User: The target is an MmcQ/YjbR family DNA-binding protein.

Target sequence: MHIEEYRDYCLSFPHTSEEFPFDEKTLVFKVAGKMFALTDVEEFGRVNLKCDPEEAIQLREQFPAVTAGYHMSKKHWNTVEVNGGVSDELIREWIKDSYDLVVQSLTKKLRGELGL

Starting nanobody: EVQLLESGGGLVQPGGSLRLSCAASGFTFNEYLMSWVRQAPGKGPEWVSGIIEDGSPTYYARSVKGRFTISRDNSKNTLYLQMNSLRAEDTAVYYCARAGGLDDLLEENLNRVYRGQGTLVTVSS

The predicted pose of the binder on its target:
């Protein structure tokens, strides 16, 4: 998976945006103002995705390419090595799971207003 | 029981310097990303700077990059902010904040991070 594919897929979901809130290289993807994915655009090789805490532990045990969130809260975030022996299809599944988790954390009012 | 106690604020002229300190207790300091957040009168909180658990890397808002330096001493449970080349727009109450990661520092989350009572920095001629 290349950075352009990652970026395009993250932005393919409703109400998503991208920005650099912390420095000039950390690209953050948000839904309704809440972060669901990020990466380093200068050294693309790892992506950070939000994950259910119990599932995050299971994925780290199952996949060598999955580790605790790099510079993120480790309970809720995984880091995935994009060329670390995991298929692009599985990475896309995990991006969608992260997006869905964040959407589920929005208030019912906000979800209703956005059609989510 | 968690406590964050900021100090080092005061009145300073434009172009001057201050060093802020934050004494932390009641939690395992070296397990948290630490941050400085500021709030000017009548405005919402603004993230200023962050530092990873082991002291590197460091992160800065564009408005302070090159002028401010964040650091920590994990053996003393203390967070620091060196502020140089201060300007009137830096006038604010500065808060030491505890975060689990970069995800806690986004603007929508800044009202929810654990922070101390703050120290006032006034930059005025």
């Amino acid at each position: 998976m290349h950075i352009e594919e990652y970026r395009d897929y993250c932005l393919s979901f409703p109400h998503t945006s991208e920005e650099f809130p912390f420095d000039e290289k950390t690209l953050v993807f948000k839904v309704a103002g809440k972060m669901f994915a990020l990466t380093d655009v200068e050294e693309f090789g790892r992506v950070n995705l939000k994950c259910d805490p119990e599932e995050a532990i299971q994925l780290r045990e199952q996949f060598p390419a999955v580790t605790a969130g790099y510079h993120m809260s480790k309970k809720h975030w995984n880091t995935v090595e994009v060329n670390g022996g995991v298929s692009d299809e599985l990475i896309r599944e995990w991006i969608k799971d992260s997006y869905d988790l964040v959407v589920q954390s929005l208030t019912k009012k906000l979800r209703g207003e956005l059609g989510l | 029981e968690v406590q964050l106690l900021e100090s080092g604020g005061g009145l300073v002229q434009p172009g001057g310097s201050l060093r802020l300190s934050c004494a932390a207790s009641g939690f395992t300091f070296n397990e948290y990303l630490m941050s400085w957040v500021r709030q000017a009168p009548g405005k919402g909180p603004e993230w200023v700077s962050g530092i990873i658990e082991d002291g590197s890397p460091t992160y800065y808002a564009r408005s302070v990059k090159g002028r401010f330096t964040i650091s920590r001493d994990n053996s003393k449970n203390t967070l620091y902010l060196q502020m140089n080349s201060l300007r009137a727009e830096d006038t604010a109450v500065y808060y030491c904040a505890r975060a689990g990661g970069l995800d806690d520092l986004l603007e929508e989350n800044l009202n929810r991070v654990y922070r101390g009572q703050g120290t006032l920095v006034t930059v005025s001629s």

Expert: All structures and outcomes here are computed predictions, with no binding measurements behind them.

User: Numbering each chain sequentially, the first nanobody mutant has valine in place of Leu106 and tyrosine in place of Glu108. How does it fare?

Expert: In CDR3, Leu106 rests against target Pro21, Phe22, Lys30 and Met35, while Glu108 grazes Lys30, Gly33, Lys34 and Met35. The mutant ranks lower than the start. It has no reliable pose, and neither edit can be singled out.

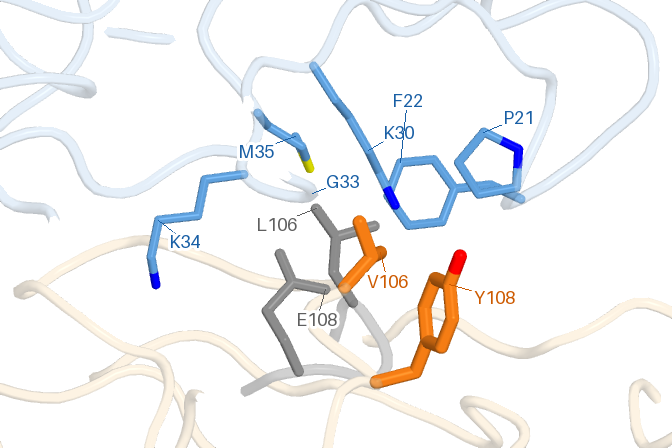
Val106 and Tyr108 by target Phe22, Lys30 and Met35, with old side chains gray, new ones orange and target residues blue. Throughout, dashed lines are the polar contacts of just the one model drawn; only those that persist from model to model count as bonds in the text.

User: What about valine in place of Tyr59 and isoleucine in place of Leu102?

Expert: Tyr59, in CDR2, contacts target Phe22 and Asp23 and hydrogen-bonds to His71. Leu102, in CDR3, touches Phe22 and His71, pairing backbones with the latter. The change is predicted to impair binding. The pose is uncertain, though valine cannot supply tyrosine's hydrogen bond.

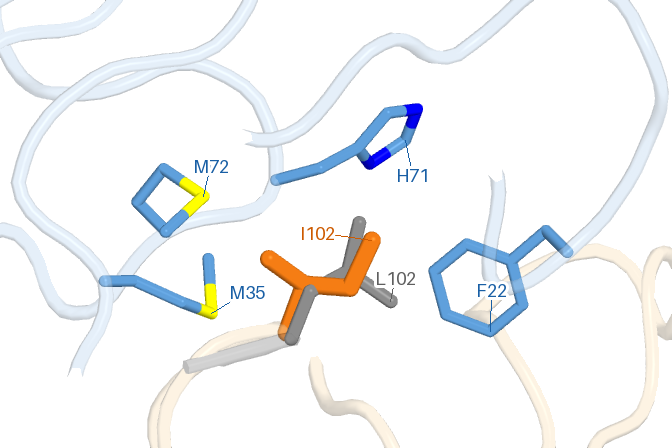
Ile102 near target Phe22 and His71.

User: And asparagine in place of Glu108, alone?

Expert: Glu108 only skims the target patch around Lys30 and Lys34. This mutant is inferior by the score, with no dependable placement. A negative charge may be useful near those lysines.

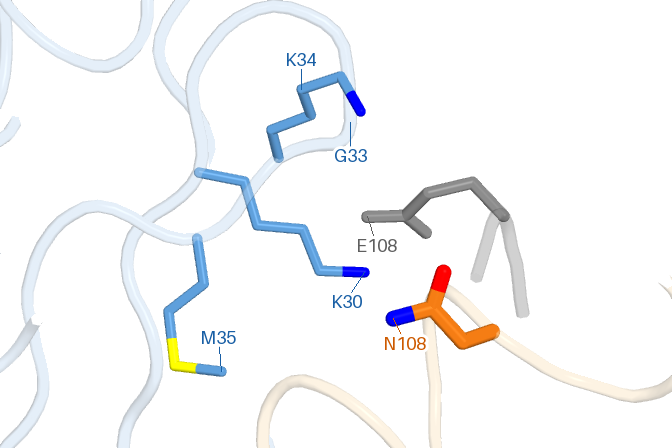
Asn108, overlaid on the earlier pose, by target Lys30 and Lys34.

User: Valine in place of Ile52, proline in place of Gly100 and isoleucine in place of Leu102?

Expert: Ile52, in CDR2, and Leu102 both contact target His71; Gly100, in CDR3, brushes Met72 and Ser73. The calculation strongly disfavors this combination and leaves its pose unresolved. Proline or the beta-branched isoleucine might distort CDR3.

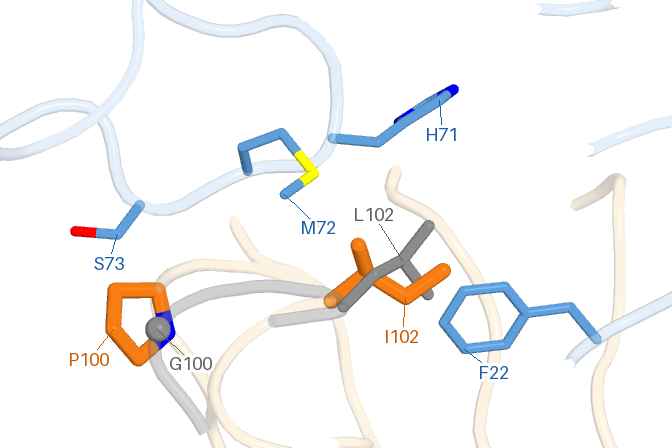
Ile102 and Pro100 near target His71, Met72 and Ser73.

User: How about threonine in place of Pro57 and phenylalanine in place of Asp103?

Expert: Pro57, in CDR2, leans on target His71. Asp103, in CDR3, touches target Met72 and Trp77 and hydrogen-bonds to Ser73 and Trp77. The mutant ranks lower. Its contacts are uncertain, but phenylalanine's inability to make those bonds may contribute.

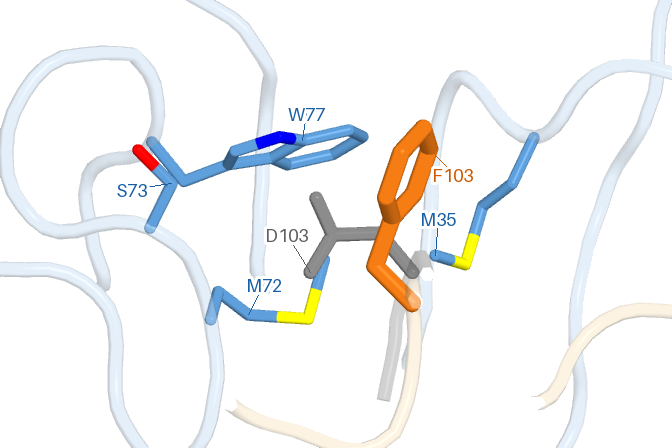
Phe103 by target Met72, Ser73 and Trp77.

User: Phenylalanine in place of Gly100, with isoleucine in place of Leu105?

Expert: Both CDR3 residues make light contact, Gly100 with target Met72 and Ser73, Leu105 with Phe22. The pair is disfavored, and there is no trustworthy pose to explain why.

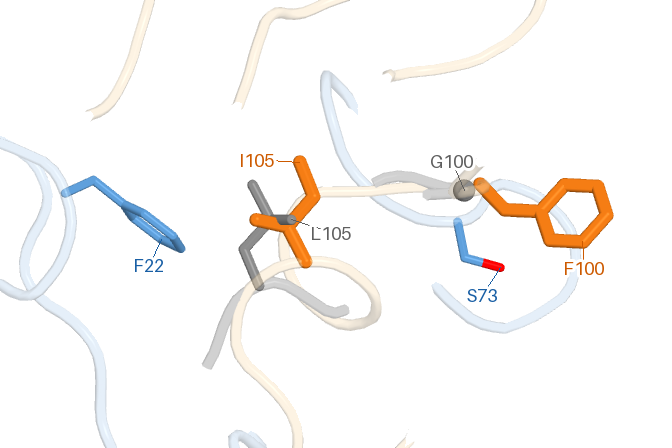
Phe100 and Ile105 with target Phe22 and Ser73.

User: What if phenylalanine in place of Gly100 comes with leucine in place of Glu108?

Expert: Gly100 lies loosely by target Ser73, and Glu108 by Lys30 and Lys34. Binding is predicted to suffer, with the placement unclear. The bulky ring, the lost charge or both could be responsible.

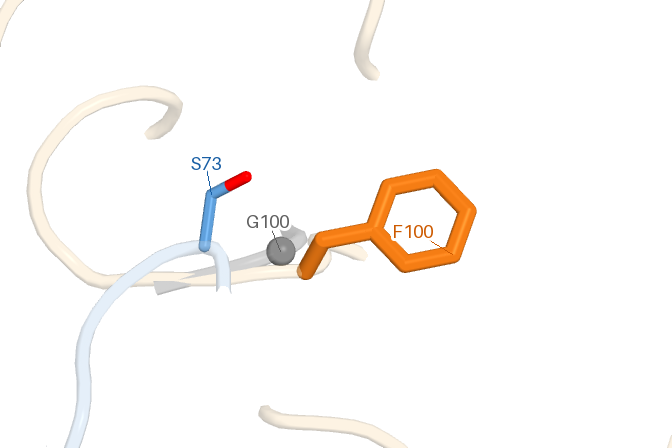
Phe100 beside target Ser73.

User: Glutamate in place of Asp104?

Expert: Asp104, in CDR3, has no consistent target contact. The mutant ranks higher and becomes the best design so far. Glu104 hydrogen-bonds to target Ser73, probably because its extra methylene brings the carboxylate within reach.

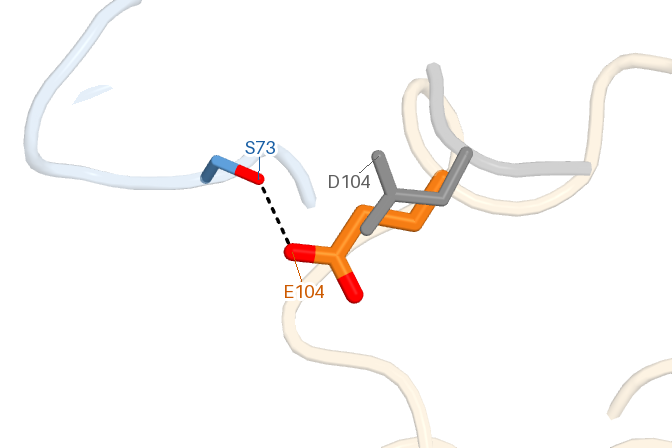
Glu104 beside target Ser73.

User: On that design, what about tyrosine in place of Pro57 and leucine in place of Val113?

Expert: Here Pro57 just grazes target His71, and Val113, in CDR3, makes no lasting contact. The result is far superior by the score, so both edits carry forward. Tyr57 hydrogen-bonds to target Asp23 and lies against Lys25 and His71. Leu113 gains no steady contact, which suggests tyrosine matters more, though no mutant separates them.

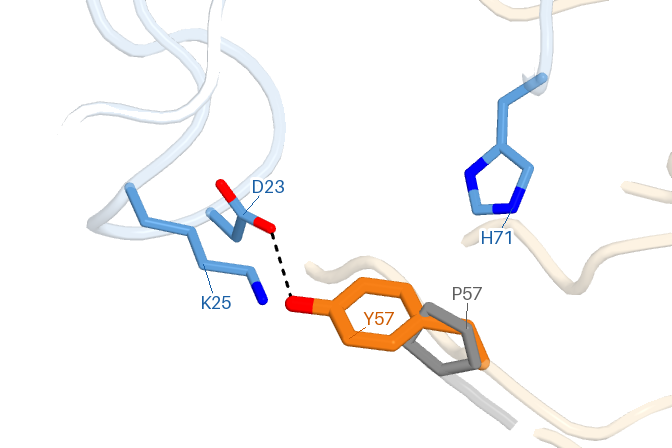
Tyr57 with target Asp23, Lys25 and His71.

User: Methionine in place of Tyr59, tryptophan in place of Gly100 and phenylalanine in place of Asp103?

Expert: Tyr59 hydrogen-bonds to target His71, and Asp103 to Ser73 and Trp77, while Gly100 brushes Met72 and Ser73. This ranks far below the best design so far. No convincing pose emerges; lost hydrogen bonds and crowding are plausible causes.

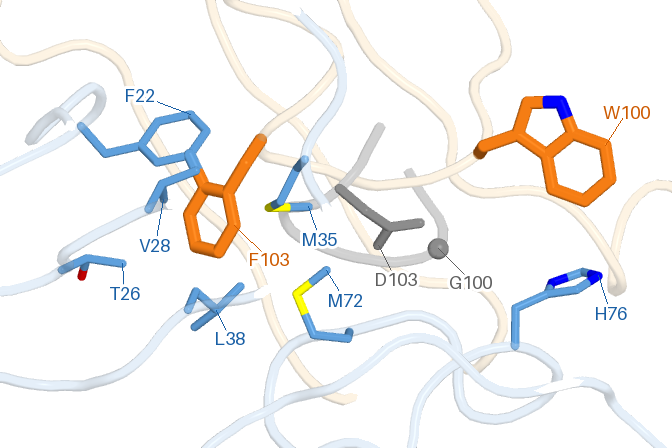
Phe103 and Trp100 with target Phe22, Met35 and Met72.

User: Valine in place of Ile52, leucine in place of Gly100 and glutamate in place of Asp103?

Expert: Ile52 touches target His71, Gly100 skims Ser73, and Asp103 bonds to Ser73 and Trp77. The set is predicted to improve binding and becomes the best design so far.

Val52 still touches His71. Leu100 rests on Ser73, and their backbones hydrogen-bond. Glu103 keeps the bonds to Trp77 and the Ser73 backbone, loses the one to the serine side chain, and reaches target Met35. Elsewhere, binder Glu108 gains a salt bridge with target Lys30, and Tyr57 switches its bond from Asp23 to Lys25. Binder Glu104 loses its Ser73 bond, and binder Lys65 its salt bridge with target Glu24. Fuller CDR3 packing may explain the gain, but no edit is isolated.

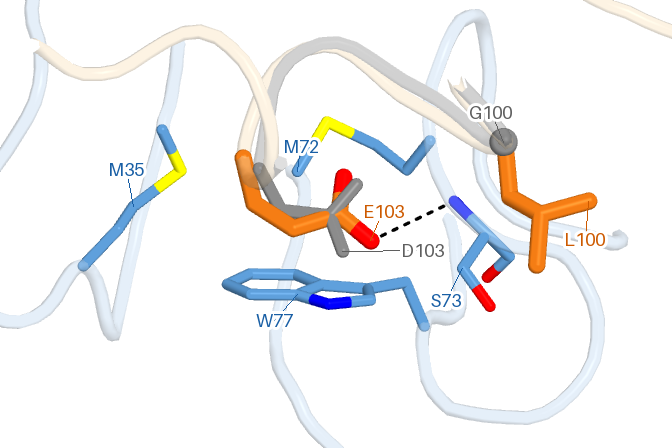
Glu103 and Leu100 with target Met35, Ser73 and Trp77.

User: From there, asparagine in place of Leu100 and aspartate in place of Glu103?

Expert: Leu100 pairs backbones with target Ser73, and Glu103 contacts Met35, Met72, Ser73 and Trp77. The calculation disfavors this mutant. Asn100 touches Ser73 without the backbone bond, and Asp103 misses Met35. Binder Tyr57 also leaves target His71. These losses apparently outweigh the polar contacts gained.

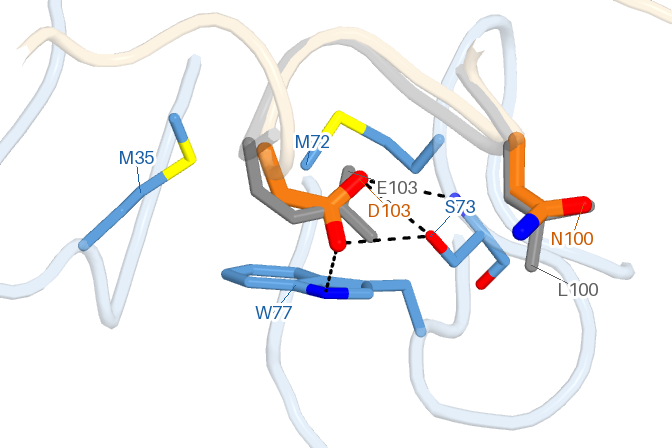
Asp103 and Asn100 with target Met35, Ser73 and Trp77.

User: Aspartate in place of Tyr57 and valine in place of Glu103?

Expert: Tyr57 lies against target Lys25 and His71, bonding to the lysine; Glu103 bonds to Ser73 and Trp77. The mutant is far inferior by the score. Asp57 makes only glancing contacts, Val103 retains just Met35, and binder Tyr59 loses its His71 bond. Both replacements seem too short, and valine's side chain cannot accept hydrogen bonds.

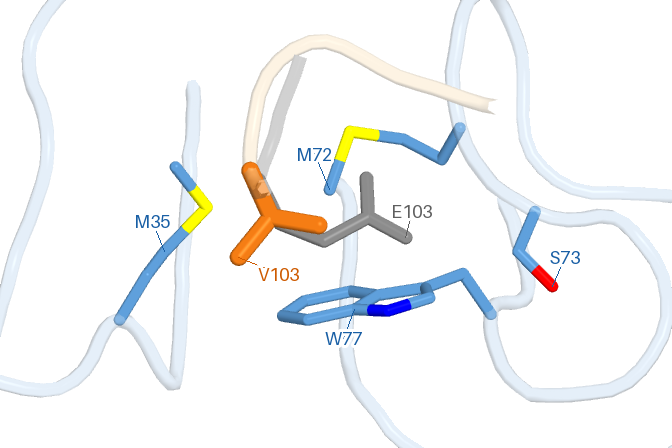
Val103 with target Met35, Ser73 and Trp77.

User: What of valine in place of Tyr57, histidine in place of Tyr59 and arginine in place of Leu106?

Expert: The tyrosines together cover target Phe22, Asp23, Lys25 and His71, while Leu106 meets Pro21, Phe22 and Met35. Predicted binding is greatly impaired. Val57 hardly reaches His71, and His59 keeps only Phe22. Arg106 retains Met35 and forms a salt bridge with target Glu19, but approaches the positive Lys30, which loses its bridge to binder Glu108. Binder Trp47 and Leu105 also leave Phe22. Repulsion and lost hydrophobic packing probably both contribute.

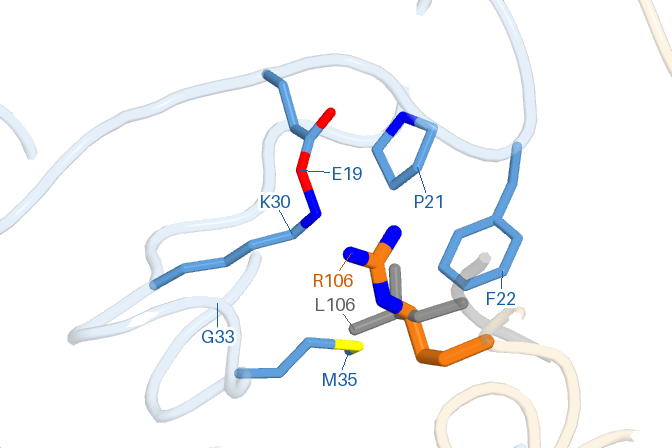
Arg106 among target Glu19, Phe22, Lys30 and Met35.

User: Isoleucine in place of Tyr59 and phenylalanine in place of Leu102?

Expert: Both original residues touch target Phe22 and hydrogen-bond to His71. This mutant ranks much lower. Phe102 preserves leucine's contacts, whereas Ile59 holds only Phe22. Binder Tyr57 slips off His71, and Glu103 loses its bond to target Trp77. Removing Tyr59 looks costly, though the larger Phe102 could also shift the interface.

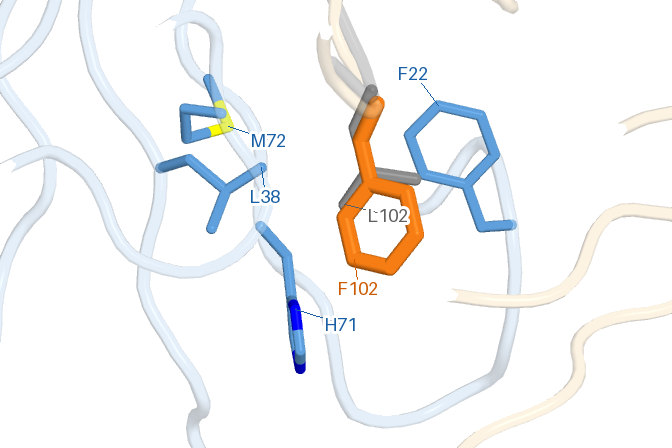
Phe102 near target Phe22, Leu38 and His71.

User: Threonine in place of Tyr57 and aspartate in place of Glu103?

Expert: Tyr57 spans target Lys25 and His71; Glu103 engages Met35, Met72, Ser73 and Trp77. By the score, the mutant is inferior. Asp103 keeps all four partners, but Thr57 merely brushes His71, and binder Tyr59 loses its bond there. A looser hold on His71 is the likely reason.

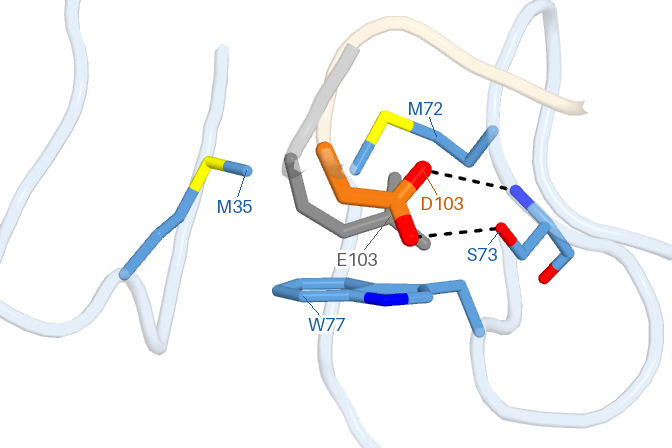
Asp103 with target Met35, Met72, Ser73 and Trp77.

User: Which design ranks highest overall?

Expert: The one carrying Val52, Tyr57, Leu100, Glu103, Glu104 and Leu113, which ranks far above the start.

Its sequence: EVQLLESGGGLVQPGGSLRLSCAASGFTFNEYLMSWVRQAPGKGPEWVSGIVEDGSYTYYARSVKGRFTISRDNSKNTLYLQMNSLRAEDTAVYYCARALGLEELLEENLNRLYRGQGTLVTVSS

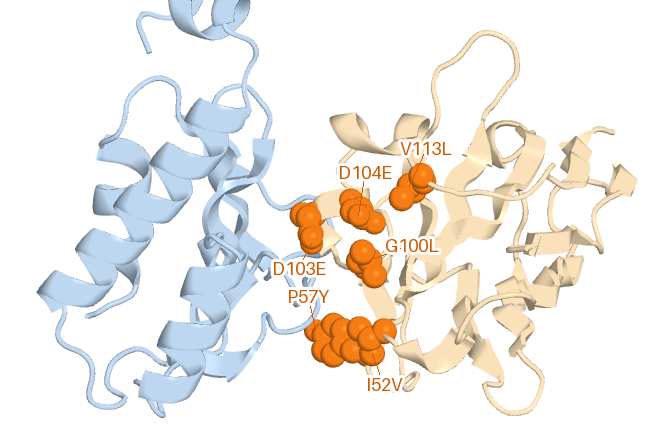
The final complex, with the target pale blue, the binder pale orange and side chains that differ from the start as orange spheres.

User: What does this target want from a binder?

Expert: The predictions favor covering target Phe22 and His71 while hydrogen-bonding to His71, Ser73 and Trp77. In the binder's CDR2, that means tyrosines at 57 and 59, which offer both broad rings and hydrogen bonds, and an aliphatic residue at 52. Framework Trp47 and CDR3 leucines at 102, 105 and 106 supply hydrophobic packing around Phe22.

They also favor leucine at binder position 100 against target Ser73, a carboxylate at 103, with glutamate in the best combination, and glutamate at 108 opposite target Lys30.

Most edits come in groups, so individual preferences remain inferences. With that caution, the predictions argue against smaller replacements for either tyrosine, proline or aromatics at 100, isoleucine or phenylalanine at 102, hydrophobic residues at 103, positive charge at 106 and removing the negative charge at 108.